Interviewer: The target is a CENP-V/GFA domain-containing protein from Chaetothyriales: MPSGSCFCGNIKVEYTGDPAMTALCHCADCRKISGGLYSYNIVVPSSNFTVSDGTPKEISKTADSGKTIINGFCPECGTTLYRYGDSFGGKDGMRIIKAGILDDVGVINSNKPGVELFAPERVKWVASVDGAAQKEAM

The starting nanobody, numbered sequentially along the chain, is: QVQLQESGGGLVQAGGSLRLSCAASGSTFNFGFVGWYRQAPGKQRELVAVIVNGQTNYADSVKGRFTISRDNAKNTVYLQMDSLRPEDTAVYYCNADDPNGNAAEYWGQGTQVTVSS

Structure prediction before any mutation:
């Protein structure tokens, strides 16, 4: 059962079952949220996702499409752990795990991204992932 | 405007099978997300099966028993439910995100599935 934690360890998450999607997202919001050049995401049904320890804080944003985006993060250390919103079936639909937080790198190694979202916004010196579908948007 | 209509529910004995259909009108199924939810009396609605970005996925409670599929020519999404259990009794709804990425989402009216022991 894959699990992960924030930088300070106060918040722990876990998921069960196979990921519905594995993705890199190159959009500007994902760069700002991660502090990196993209986000790495594992998407699972909300019923397969659990915050097993601690209490994340949630912050919402309205995207240009009008859809609400909610990011869950650790209020002590700032690590973003997951996202949900109006896309992917809403609050009861999917959870988008910021999967760089997973503790076992073996899980990360076995979940190579199948898709790159907002591929035209990829930083020019970052190579694409071999075999991943290249999407203009989400 | 897109409309979704579920059908195929009914009464079935435990161990039996049903196939639910979700037909779309007003647009083709070009959604990035199409899912089946269920809601039992007094319970929160839960996602049980999904097609997201061309790939299928399932809640753990139904994995191996339910199969979601799409027939684009018929503009229909299916949920094949095998090895049914009394705890699968619920109203089943299909849902899809707006294909243009707008805030709108689309729901059917639901179809009742009742599994007797």

Designer: All structures and outcomes here come from computational predictions assessed at the interface, not from measurements.

Interviewer: The first trial changes N to E at position 102, in the binder's CDR3. What happens?

Designer: N102 only grazes target S65 and K67. The change ranks higher and becomes the parent. Glutamate is just as peripheral, but binder L47 gains packing on target P45, and binder A103 a backbone hydrogen bond with target S65, so the benefit may be indirect.

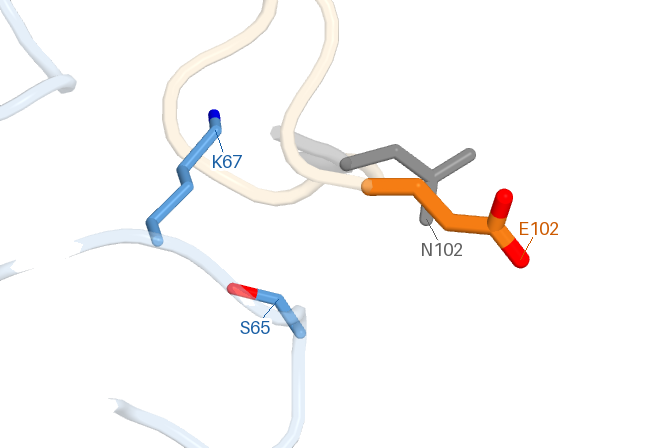
N to E at position 102 near S65 and K67, with the old side chain gray, the new one orange and target residues blue. The close-ups each come from a single predicted structure, whose polar contacts are dashed; the description keeps to bonds found in a majority of the models.

Interviewer: What about N to D at position 53, P to Y at 99 and E to R at 105?

Designer: N53, in CDR2, contacts target M21 and hydrogen-bonds to K135. In CDR3, P99 rests on target F88 and M138, with backbone bonds to K67 and S87, while E105 lies near the like-charged target D86. The combination is strongly disfavored. No reliable pose emerges, so the cause stays open.

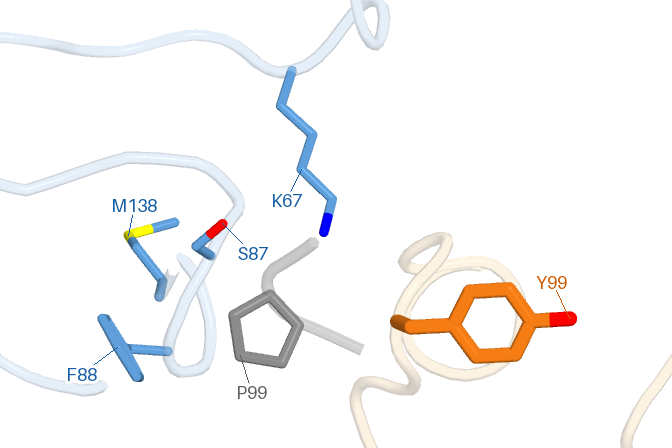
P to Y at position 99, overlaid on the parent's pose, with target K67, S87, F88 and M138.

Interviewer: And N to F at position 57, with E to S at 105?

Designer: N57, in CDR2, hydrogen-bonds to the target's D18 backbone and lies against A20 and P45; E105 is still near D86. Predicted binding is reduced. Serine bonds to the D86 backbone, but phenylalanine loses the D18 bond, and binder Y37 loses target G89 and D92. The ring may be too bulky here.

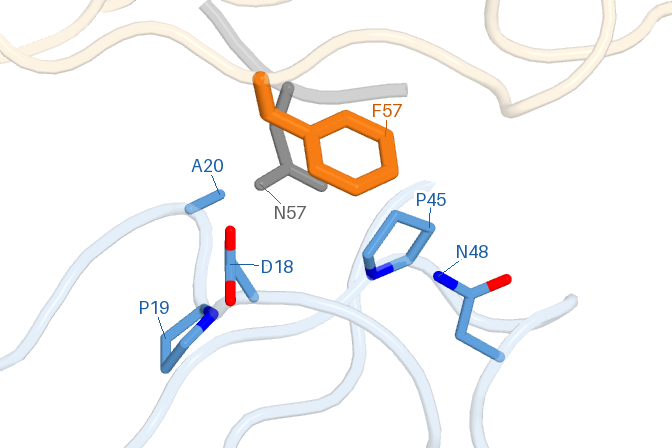
N to F at position 57, with target D18, P19, A20 and P45.

Interviewer: Next come F to W at position 33, V to G at 52 and P to G at 99.

Designer: F33, in CDR1, sits against target F88, G89 and M94, and both V52 and P99 also touch F88. This ranks far lower, with no dependable pose. Reshaping so much of the packing around F88 may be too disruptive.

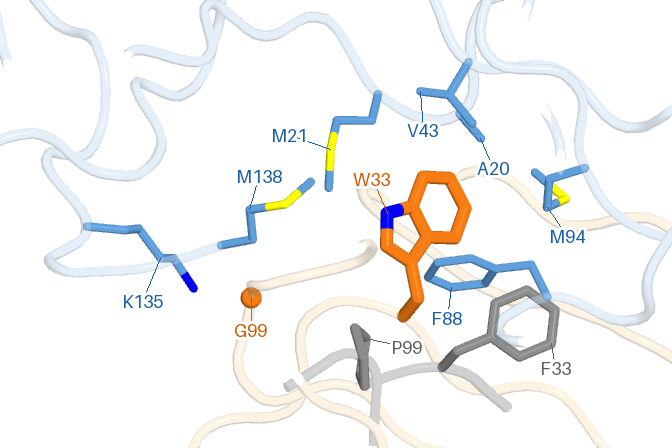
F to W at position 33 and P to G at 99, with target F88, M94 and M138.

Interviewer: How do A to L at position 59 and G to E at 101 fare?

Designer: A59, in CDR2, skims target P45, S47 and N48, and G101, in CDR3, makes a backbone bond to target K67. The calculation disfavors the pair. Leucine only brushes S47, glutamate finds no lasting partner, and the pose shifts, losing the salt bridge from binder D97 to target K67. Either change could be responsible.

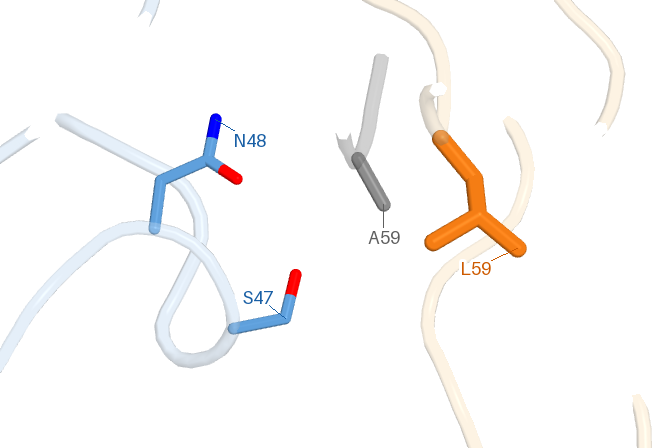
A to L at position 59, with target S47 and N48.

Interviewer: Suppose we take F to M at position 33 and G to S at 101.

Designer: That replaces the ring against target F88, G89 and M94, and the glycine bonded to K67. It is predicted to be severely damaging, and the binder finds no convincing placement. Flexible methionine may pack less well than a flat ring, but its effect is not isolated.

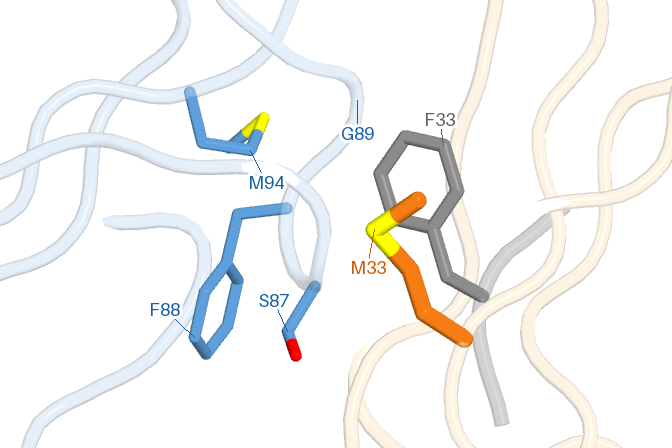
F to M at position 33, with target F88, G89 and M94.

Interviewer: What if G to S at position 101 comes with A to T at 59?

Designer: Again, the glycine bonds to target K67 and the alanine lightly meets P45, S47 and N48. This ranks much lower, without a trustworthy pose. Serine is common to this trial and the previous one, making it a suspect, though it never appears alone.

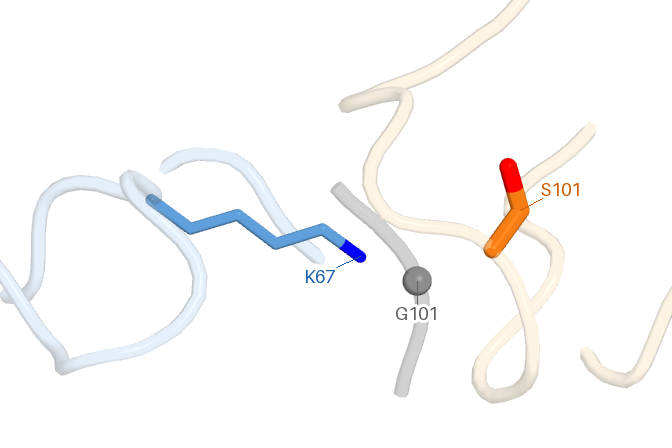
G to S at position 101, with target K67.

Interviewer: What does P to L at position 99 do by itself?

Designer: Proline touches target F88 and M138, with backbone bonds to K67 and S87. The change is predicted to be advantageous and is carried forward. Leucine keeps all but the S87 bond, packing against that residue instead. Its branched, nonpolar side chain probably fits this patch better.

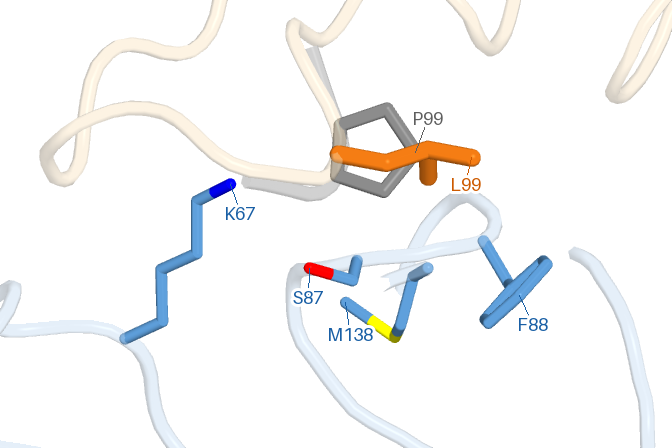
P to L at position 99, with target K67, S87, F88 and M138.

Interviewer: Now Q to S at position 55, A to L at 59 and L back to P at 99?

Designer: Q55, in CDR2, just reaches target A20, A59 grazes S47 and its neighbors, and L99 covers S87, F88 and M138. The set ranks lower. Packing on S87 disappears, as do backbone bonds from binder Y58 and D60 to target N48. Restoring proline likely contributes, and leucine at 59 may disturb the adjacent residues.

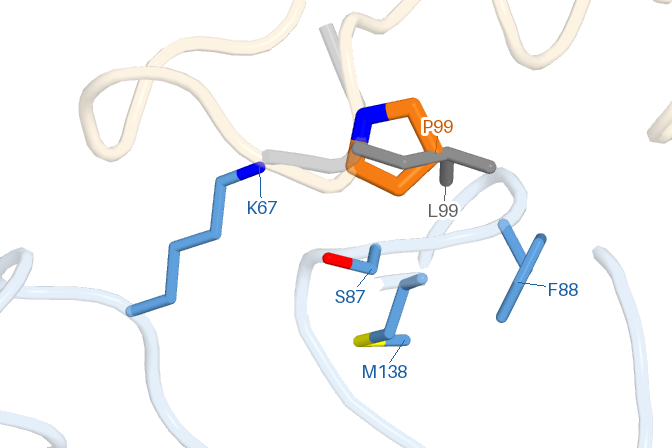
L to P at position 99, with target K67, S87, F88 and M138.

Interviewer: How about T to I at position 28, V to L at 52 and E to D at 105?

Designer: T28, in CDR1, has no stable contact, V52 touches target F88, and E105 is near target D86. Predicted binding is improved, and all three changes enter the parent. Leucine reaches target M21 as well as F88, while I28 and D105 stay out of steady contact. Extra hydrophobic packing and less charge repulsion are both plausible reasons.

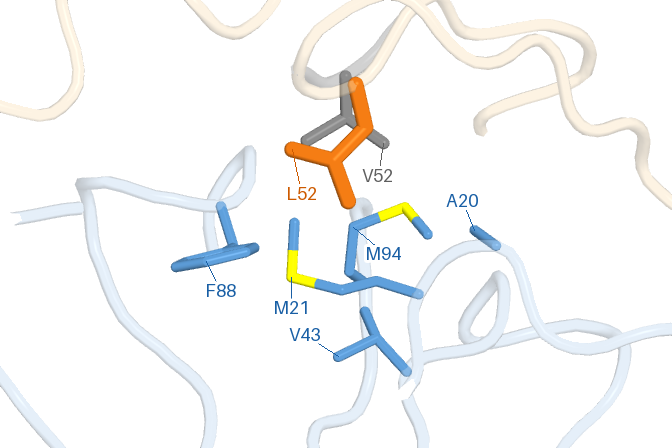
V to L at position 52, with target M21, F88 and M94.

Interviewer: Then N to A at position 57 with G to M at 101?

Designer: N57 bonds to the target's D18 backbone and touches A20 and P45; G101 offers only its backbone bond to K67. The calculation favors the pair, which becomes the parent. Alanine keeps the packing without the bond. Methionine spreads across target A63, K67, I69 and S87, and its backbone bonds to S65. That new nonpolar contact may outweigh the lost bonds, including those from binder D98 and L99 to target K67, although alanine could share the credit.

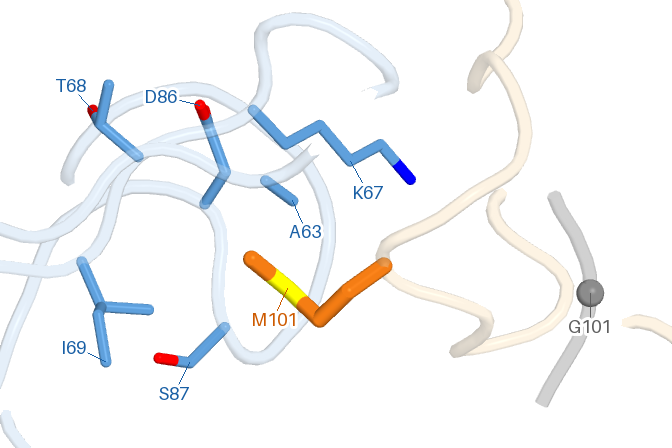
G to M at position 101, with the old binder overlaid on the new pose, beside target A63, K67, I69 and S87.

Interviewer: What follows from V to L at position 50 alone?

Designer: V50, in CDR2, rests on target M94. The change is predicted to be highly damaging. Leucine still touches M94, but the binder adopts a different pose, suggesting there is no room for the longer side chain.

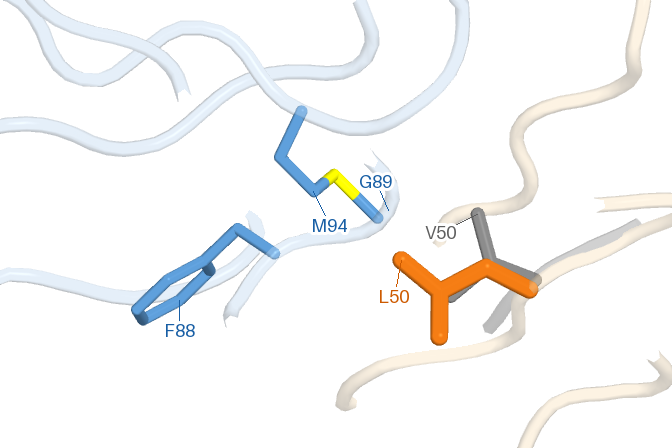
V to L at position 50, with the old binder overlaid on the new pose, beside target F88, G89 and M94.

Interviewer: Consider F to I at position 33, Y to M at 58 and N to S at 100.

Designer: F33 meets target F88, G89 and M94, while Y58 and N100 make backbone bonds to target N48 and K67, respectively. Together the changes rank lower. Methionine keeps its bond, but isoleucine misses G89 and serine loses steady contact. Either loss might matter.

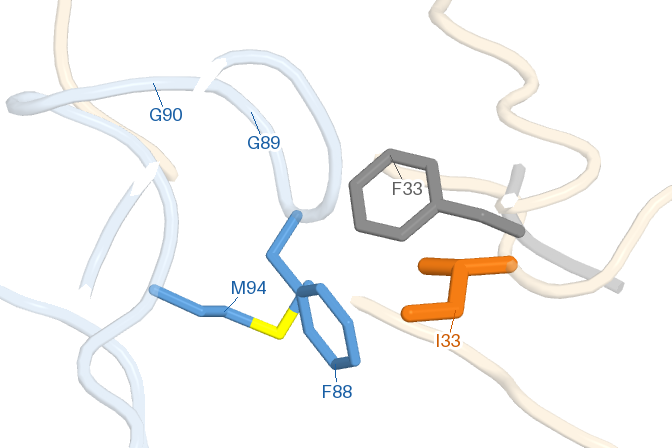
F to I at position 33, with target F88, G89 and M94.

Interviewer: And F to Y at position 33, on its own?

Designer: Phenylalanine has that same F88, G89 and M94 patch. Tyrosine is predicted to be tolerated, ranking about level, and the parent stays. It preserves this packing while hydrogen bonds elsewhere are traded. A six-membered aromatic ring seems to suit the site, with no clear gain from the hydroxyl.

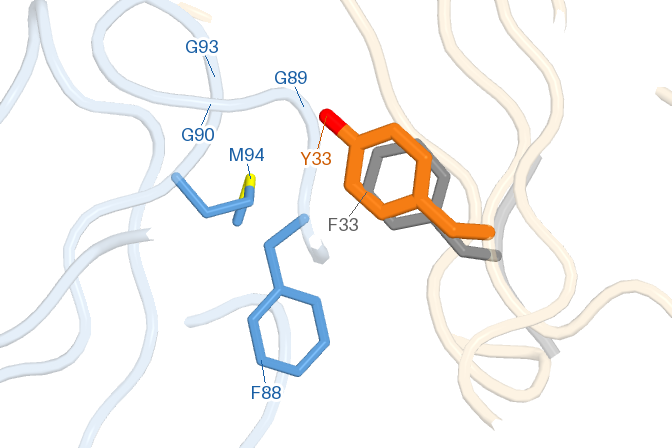
F to Y at position 33, with target F88, G89 and M94.

Interviewer: What about L to I at position 52, T to D at 56 and M to F at 101?

Designer: L52 contacts target A20, M21 and F88, T56 brushes P19, and M101 lies across A63, K67, I69 and S87. Predicted binding is reduced. Isoleucine adds M94, but aspartate has no steady contact, and phenylalanine gives up A63 and K67. A rigid ring may follow this surface less well than methionine.

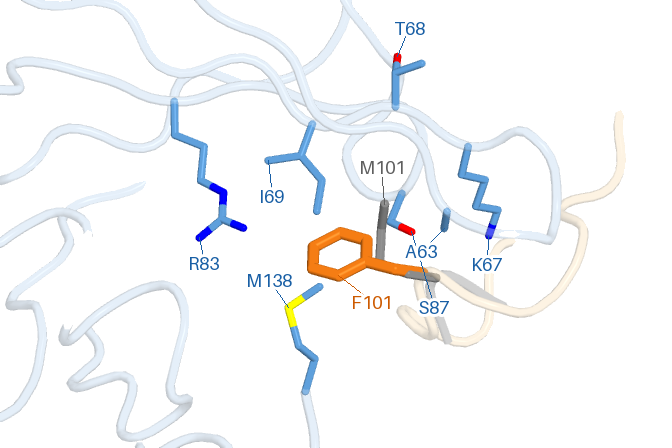
M to F at position 101, with target A63, K67, I69 and S87.

Interviewer: Take L to I at position 52 with A to F at 57.

Designer: Both old residues touch target A20, with L52 also on M21 and F88, and A57 on P45. The pair is heavily disfavored. Phenylalanine gains no partners, isoleucine keeps only M21, and binder L47 and V50 lose packing. As before, a ring at 57 may crowd the interface, though isoleucine could contribute.

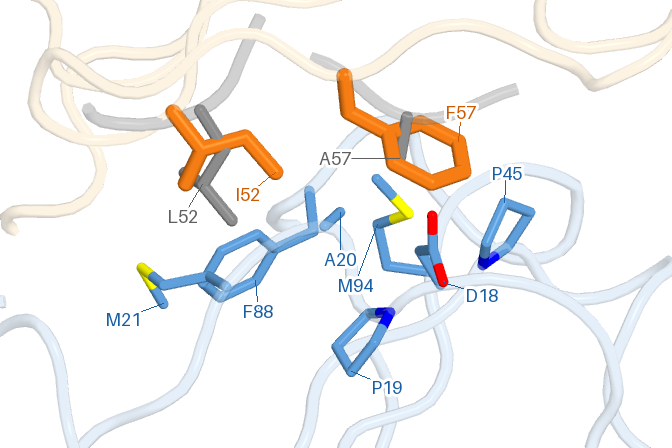
A to F at position 57 and L to I at 52, with target A20, M21, P45 and F88.

Interviewer: What does A to W at position 59 do?

Designer: Alanine makes only glancing contact with target P45, S47 and N48. Tryptophan ranks far lower. It packs on P45, G93 and M94 and hydrogen-bonds to S46 and the D92 backbone, but the pose shifts, and binder F33, Y37 and L47 each lose packing. Its bulk apparently displaces a better arrangement.

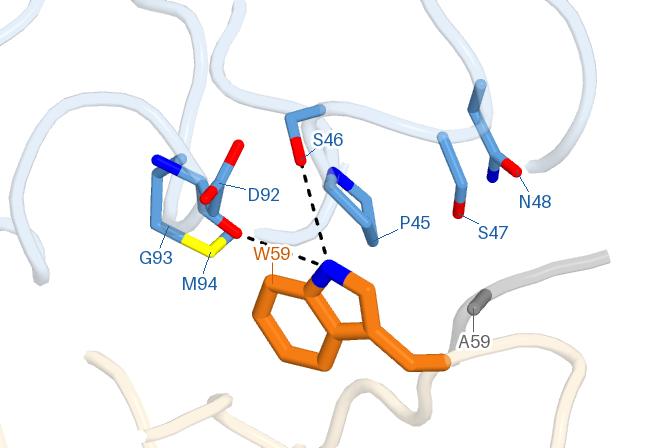
A to W at position 59, with target P45, S46, D92, G93 and M94.

Interviewer: And Y to I at position 58?

Designer: Y58 bonds through its backbone to target N48. The calculation disfavors the change. That bond survives, but among other rearrangements, binder K63 loses its salt bridge to target D18 and binder Q55 its bond to target P19. The local contacts do not explain why.

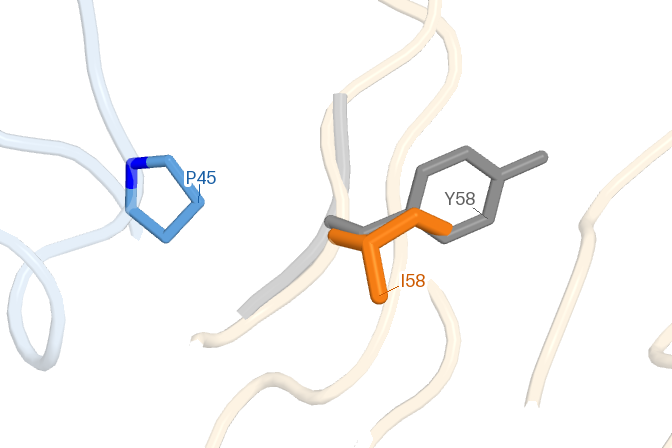
Y to I at position 58, with target P45.

Interviewer: Which design is best overall?

Designer: The parent carrying I28, L52, A57, L99, M101, E102 and D105 ranks far above the start, with a confidently predicted interface: QVQLQESGGGLVQAGGSLRLSCAASGSIFNFGFVGWYRQAPGKQRELVAVILNGQTAYADSVKGRFTISRDNAKNTVYLQMDSLRPEDTAVYYCNADDLNMEAADYWGQGTQVTVSS

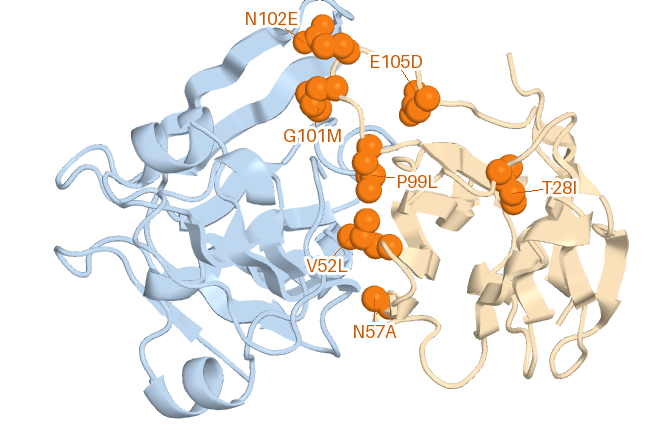
The final complex, with the target pale blue, the binder pale orange and side chains that differ from the start as orange spheres.

Interviewer: So what does this target want from a binder?

Designer: The predictions favor closely fitted nonpolar packing around target F88 and M94: phenylalanine or tyrosine at binder position 33, valine at 50, and leucine at 52 and 99. They also favor flexible methionine at 101, against target A63, K67 and I69, and small residues at 57 and 59, although the choices at 52, 57 and 101 come from combined changes.

Around that core, the model has salt bridges from binder K63 to target D18 and from binder D97 to target K67, plus backbone bonds from binder 58 and 60 to target N48. Glutamate is favored at 102, perhaps indirectly.

The predictions argue against extra bulk at 50 or 59, replacing tyrosine with isoleucine at 58 and, less certainly, a ring at 57 or serine at 101. Added contacts appear useful only when the surrounding fit holds.